Student: My target is a Knr4/Smi1-like domain-containing protein from Exiguobacterium: MTGVNLLMTLKTLKERLIHNRLEVQREEGYVETELFTFQPPATKDDLARLPHRSPSQMIDFLTLHNGAQLFVHPTYGGRIQLFSVEEINEYQEIWECPEQFIPVGAGRDGEWIVCEVVNEHENYIWVGEFLTYTDDTEKLPMDYTRWFDYLIVAQGAHFWDWFRG

My starting design is a 91-residue minibinder: SLEFLENLEILRAMKEAFDQLVPEVEEMEANGEIDFDNLAASPNSPSALLARDILRDLLREVFARRGVTVSDETFEDILDFSMSRLRKKYA

How does it sit?

Tutor: Binder helix 1 meets target Arg79 and Asp109. Helix 2 runs from target Glu90 and Tyr91 past Glu96 to the hydrophobic pair Phe130 and Leu131. Helix 5 also covers that pair and forms salt bridges nearby. Every structure and effect on binding here is a computational judgment, not a measurement.

Student: Binder Lys15 forms a salt bridge with target Glu96 and touches Tyr133. Would K15S make a stronger or weaker binder?

Tutor: Much weaker, by prediction, with no reliable pose. Serine probably lacks the reach and charge to hold Glu96.

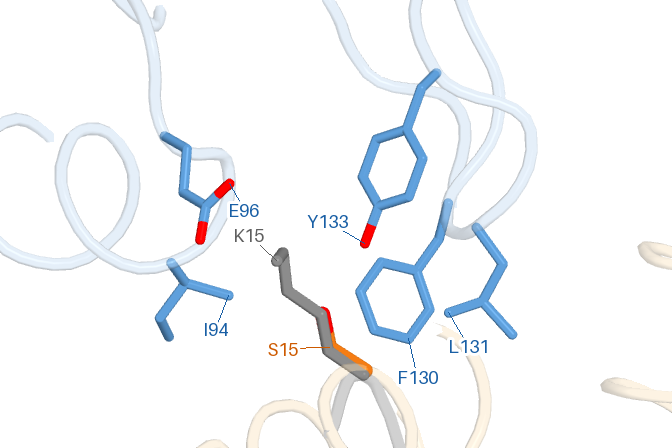
K15S overlaid on the earlier pose, with the old side chain gray, the new one orange, and target residues including Glu96 and Tyr133 blue. Only one of the repeated predictions is pictured each time, with dashes for its possible hydrogen bonds; the description keeps to bonds found in a majority of the models.

Student: Binder Arg85 pairs with target Glu129 and contacts Leu131 and Thr132. How does binding shift, if at all, with R85K?

Tutor: It isn't predicted to shift appreciably. Lysine keeps those contacts, which seems sufficient. Arginine stays.

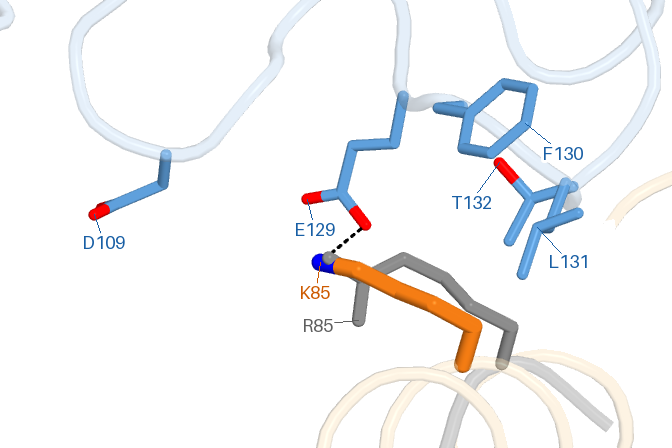
R85K beside target Glu129, Leu131 and Thr132.

Student: Binder Glu6 pairs with target Arg79, Leu11 touches target Tyr91 and Phe130, and Phe18 meets target Leu131. Is E6Q/L11E/F18D worth it?

Tutor: Probably not; binding is predicted to fall, and the pose is uncertain. Putting carboxylates against hydrophobic surface is plausibly costly, though no replacement is isolated.

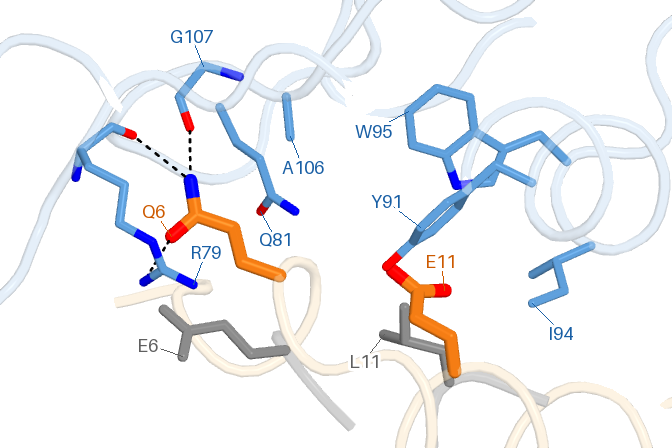
E6Q and L11E with target Arg79, Tyr91 and Ile94.

Student: Binder Asp19 lies near the target's like-charged Glu96, Phe81 covers target Phe130 and Leu131, and Arg85 pairs with target Glu129. Would ordering D19M/F81S/R85V give me a better binder?

Tutor: No, a worse one is expected, without a dependable pose. Lost packing and charge pairing may outweigh any relief from repulsion.

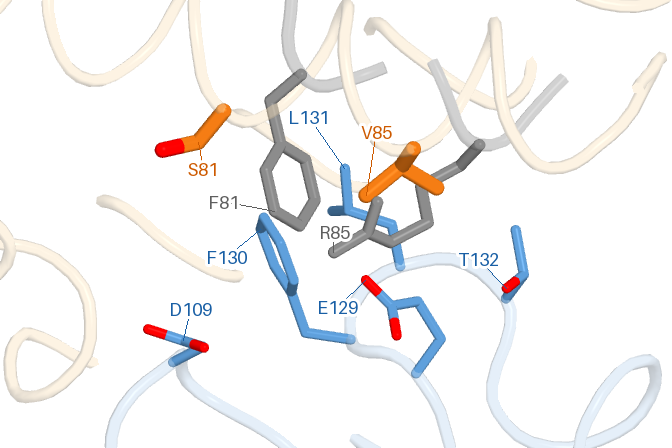
R85V and F81S with target Glu129, Phe130 and Leu131.

Student: E6Y replaces the binder glutamate paired with target Arg79. Stronger or weaker?

Tutor: Stronger, as modelled, so this becomes the current lead. Tyrosine lies against target Arg79 and Gln81 and hydrogen-bonds to the Arg79 backbone, while binder Glu3 takes over the salt bridge. It apparently adds packing without sacrificing charge pairing.

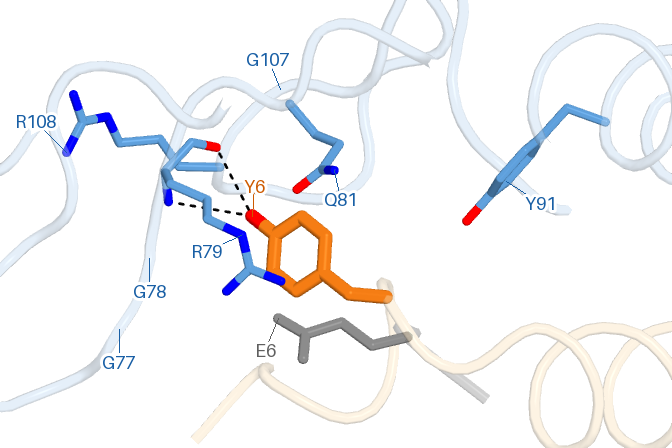
E6Y beside target Arg79 and Gln81.

Student: Given those contacts of binder Tyr6, how does binding shift with Y6Q?

Tutor: Sharply downward, in the prediction. Glutamine still hydrogen-bonds to target Arg79 but loses Gln81, and binder Glu3 and Lys89 lose their salt bridges. Hydrogen bonding alone seems a poor substitute for the ring.

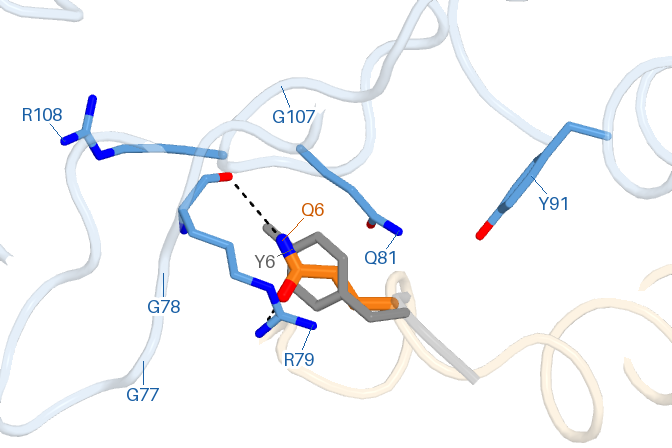
Y6Q beside target Arg79 and Gln81.

Student: Binder Leu2 grazes target Arg108 and Asp109, Tyr6 holds target Arg79, and Lys88 pairs with target Glu129 and Asp136. Is L2Q/Y6E/K88R worthwhile?

Tutor: Probably not; predicted binding falls steeply, and no convincing pose emerges. Losing tyrosine is a plausible contributor, but the effects aren't separated.

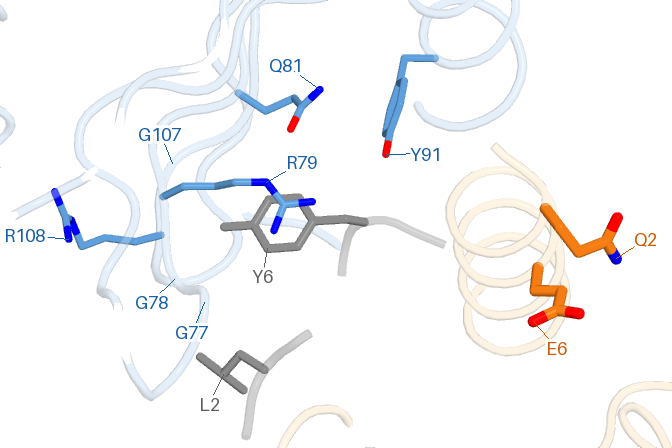
Y6E and L2Q overlaid on the earlier pose, near target Arg79, Gln81 and Arg108.

Student: Binder Phe81 rests on target Phe130 and Leu131. Would F81V give me a better binder?

Tutor: No, a worse one is predicted. Valine only brushes Phe130 and is probably too small to cover this patch.

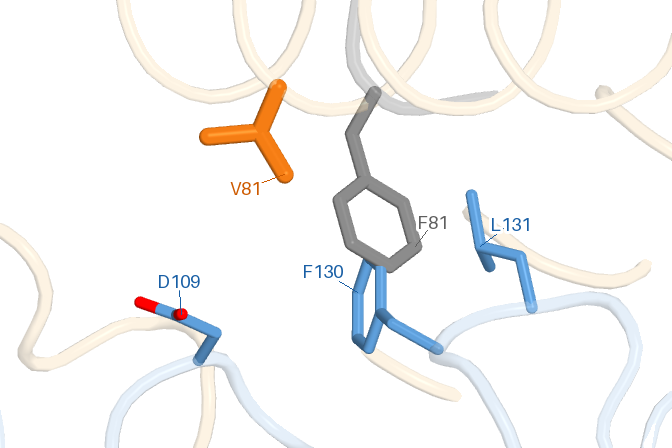
F81V with target Phe130 and Leu131.

Student: Binder Leu2 hardly reaches target Arg108 and Asp109. Would you call L2D stronger or weaker?

Tutor: Far weaker, computationally, with no trustworthy placement. Repulsion from Asp109 is a reasonable guess.

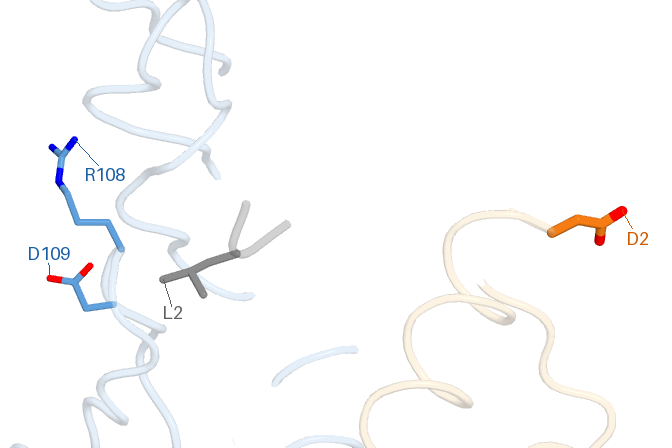
L2D overlaid on the earlier pose, beside target Arg108 and Asp109.

Student: Binder Lys88 bridges to target Glu129 and Asp136. Does K88R shift binding?

Tutor: No real shift is expected. Arginine keeps both salt bridges and adds packing against Asp136, suggesting either positive side chain serves. Lysine stays.

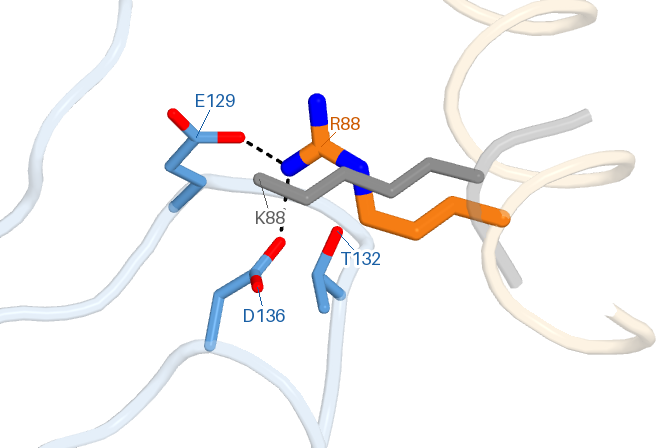
K88R with target Glu129 and Asp136.

Student: I'm thinking about L2K, replacing the binder leucine that skims target Arg108 and Asp109. Worth it?

Tutor: Probably, yes. A gain is predicted, and this variant becomes the current lead. Lysine forms a salt bridge with target Asp109, and its backbone hydrogen-bonds to that of target Tyr76. Charge complementarity would explain both this and the aspartate result.

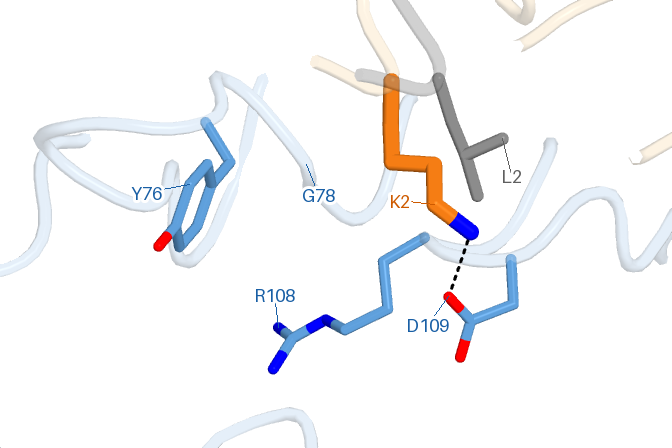
L2K with target Tyr76 and Asp109.

Student: Binder Lys15 now touches target Ile94 and Phe130 while pairing with Glu96. Would ordering K15R improve things?

Tutor: No, an equivalent binder is predicted, so lysine stays. Arginine keeps the salt bridge and hydrogen-bonds to the Ile94 backbone. Considering serine's result, a long, positive side chain seems to be what matters.

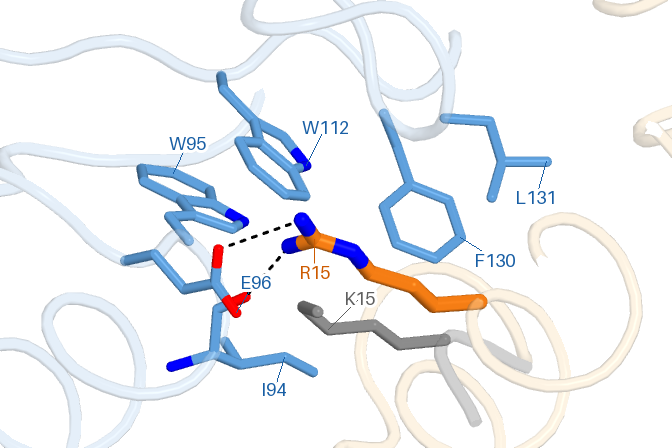
K15R with target Ile94, Glu96 and Phe130.

Student: Binder Tyr6 now hydrogen-bonds to the target backbone at Arg79 and Gly107. Is Y6F stronger or weaker?

Tutor: Weaker, as computed. The ring contacts target Arg79, Gln81 and Arg108, but both hydrogen bonds disappear, suggesting that tyrosine's hydroxyl contributes.

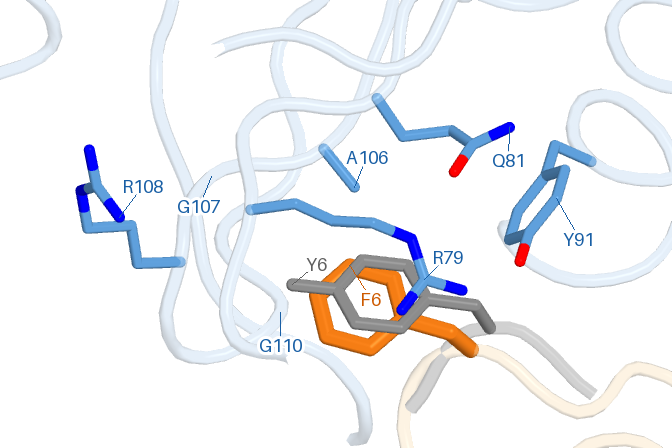
Y6F with target Arg79, Gln81 and Gly107.

Student: Binder Leu5 touches target Asp109 and Gly110, Leu8 meets target Glu90 and Tyr91, and Leu11 meets target Tyr91 and Phe130. How does L5Y/L8F/L11F shift binding?

Tutor: Downward, by prediction. Binder Tyr5 and Phe8 keep the old contacts, and Phe11 reaches target Trp95 and Trp112, but binder Arg12 and Lys15 lose their salt bridges to target Glu93 and Glu96. The combined bulk may disturb how helix 2 sits.

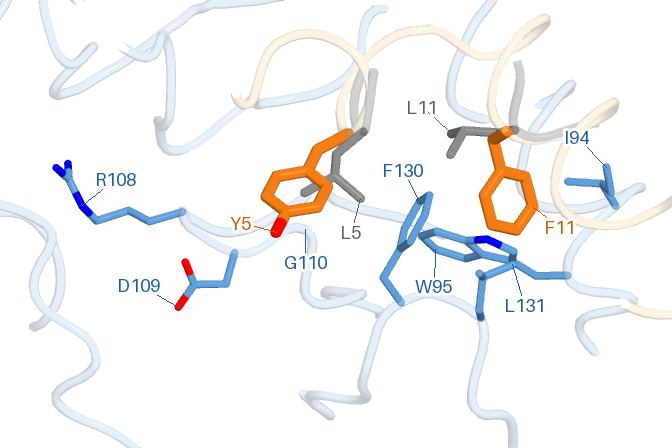
L11F and L5Y with target Trp95, Asp109, Gly110 and Phe130.

Student: Is Y6I worth trying, where binder Tyr6 bonds to the target backbone and lies against Arg79 and Gln81?

Tutor: Probably not; a large drop is predicted. Isoleucine keeps only the packing against Arg79. It lacks both ring and hydroxyl, which may explain why it fares worse than phenylalanine.

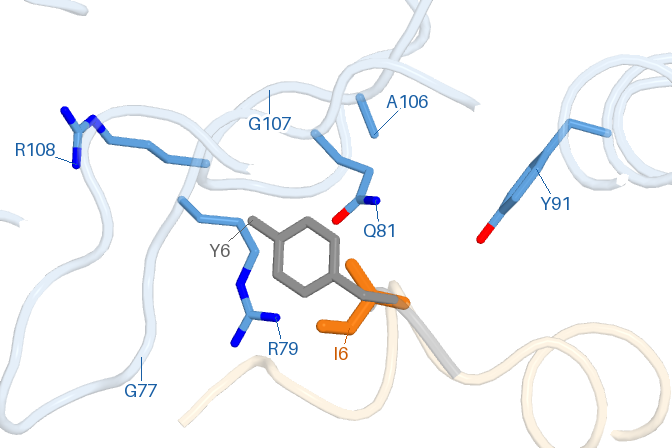
Y6I with target Arg79, Gln81 and Gly107.

Student: Binder Leu8 contacts target Glu90 and Tyr91, Leu11 contacts target Tyr91 and Phe130, and binder Gln20 has no consistent target partner. Would L8P/L11I/Q20I give me a better binder?

Tutor: Yes, a better one is predicted, making it the current lead. Pro8 keeps both contacts, Ile11 keeps Phe130, and Ile20 still has no steady partner. Binder Tyr6 gains contact with target Gly78 and a hydrogen bond to the Arg108 backbone. Proline can suit the start of a helix and might adjust the fit, but no single replacement can take the credit.

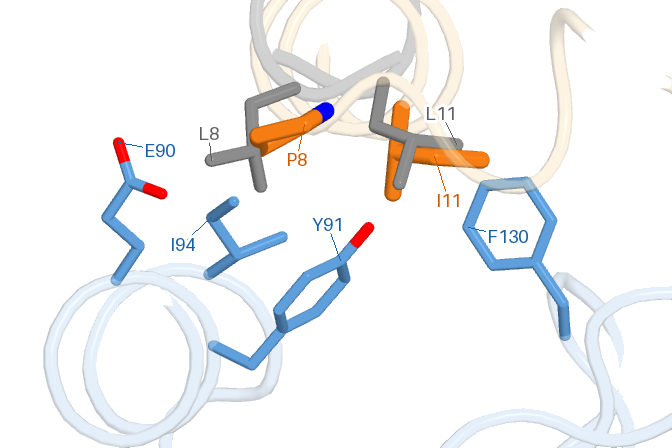
L8P and L11I with target Glu90, Tyr91 and Phe130.

Student: Binder Ser82 just brushes target Leu131. Would S82R be stronger or weaker?

Tutor: Weaker, in the model. Arginine settles against Leu131 while binder Phe18 and Arg85 lose contact with it, so it may displace more useful packing.

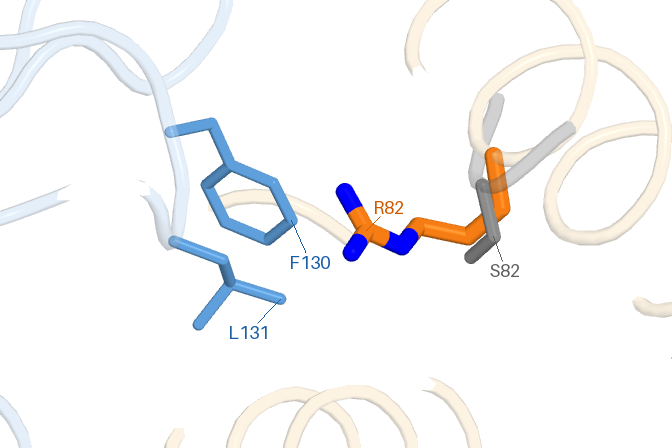
S82R with target Phe130 and Leu131.

Student: Which design comes out best overall?

Tutor: The one carrying L2K/E6Y/L8P/L11I/Q20I. Its modelled interface is confident, and it is predicted to bind far better than the starting design: SKEFLYNPEIIRAMKEAFDILVPEVEEMEANGEIDFDNLAASPNSPSALLARDILRDLLREVFARRGVTVSDETFEDILDFSMSRLRKKYA

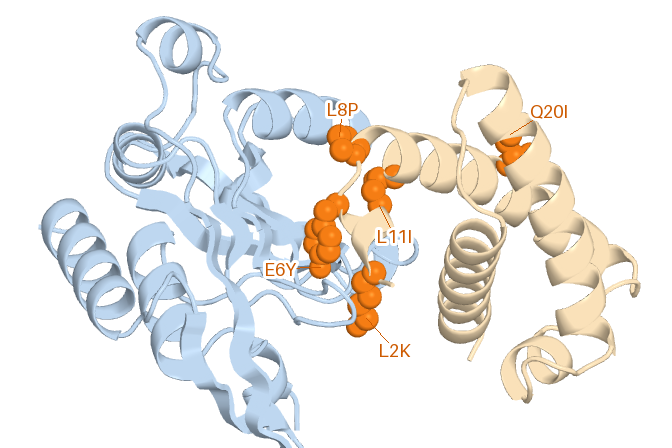
The final complex, with the target pale blue, the binder pale orange, and side chains that differ from the start as orange spheres.

Student: What does this target want from a binder?

Tutor: The predictions favor tyrosine at binder position 6, where it offers both a ring against target Arg79 and Gln81 and a hydroxyl for the nearby backbone. They also favor positive side chains facing the target's acids: binder Lys2 with Asp109, Arg12 with Glu93, Lys15 with Glu96, and Lys88 with Glu129. Lysine and arginine look interchangeable at 15, 85 and 88.

Over target Phe130 and Leu131, they favor hydrophobic cover from binder Ile11, Met14, Phe18 and Phe81, although only position 81 is varied alone. Pro8, Ile11 and Ile20 are supported only as a set.

They argue against aspartate at binder position 2, giving up tyrosine at 6, small side chains at 15 or 81, and arginine at 82. The combined variants also caution against acids at 11 and 18, or aromatics at 5, 8 and 11 together: new contacts may not repay the loss of existing ones.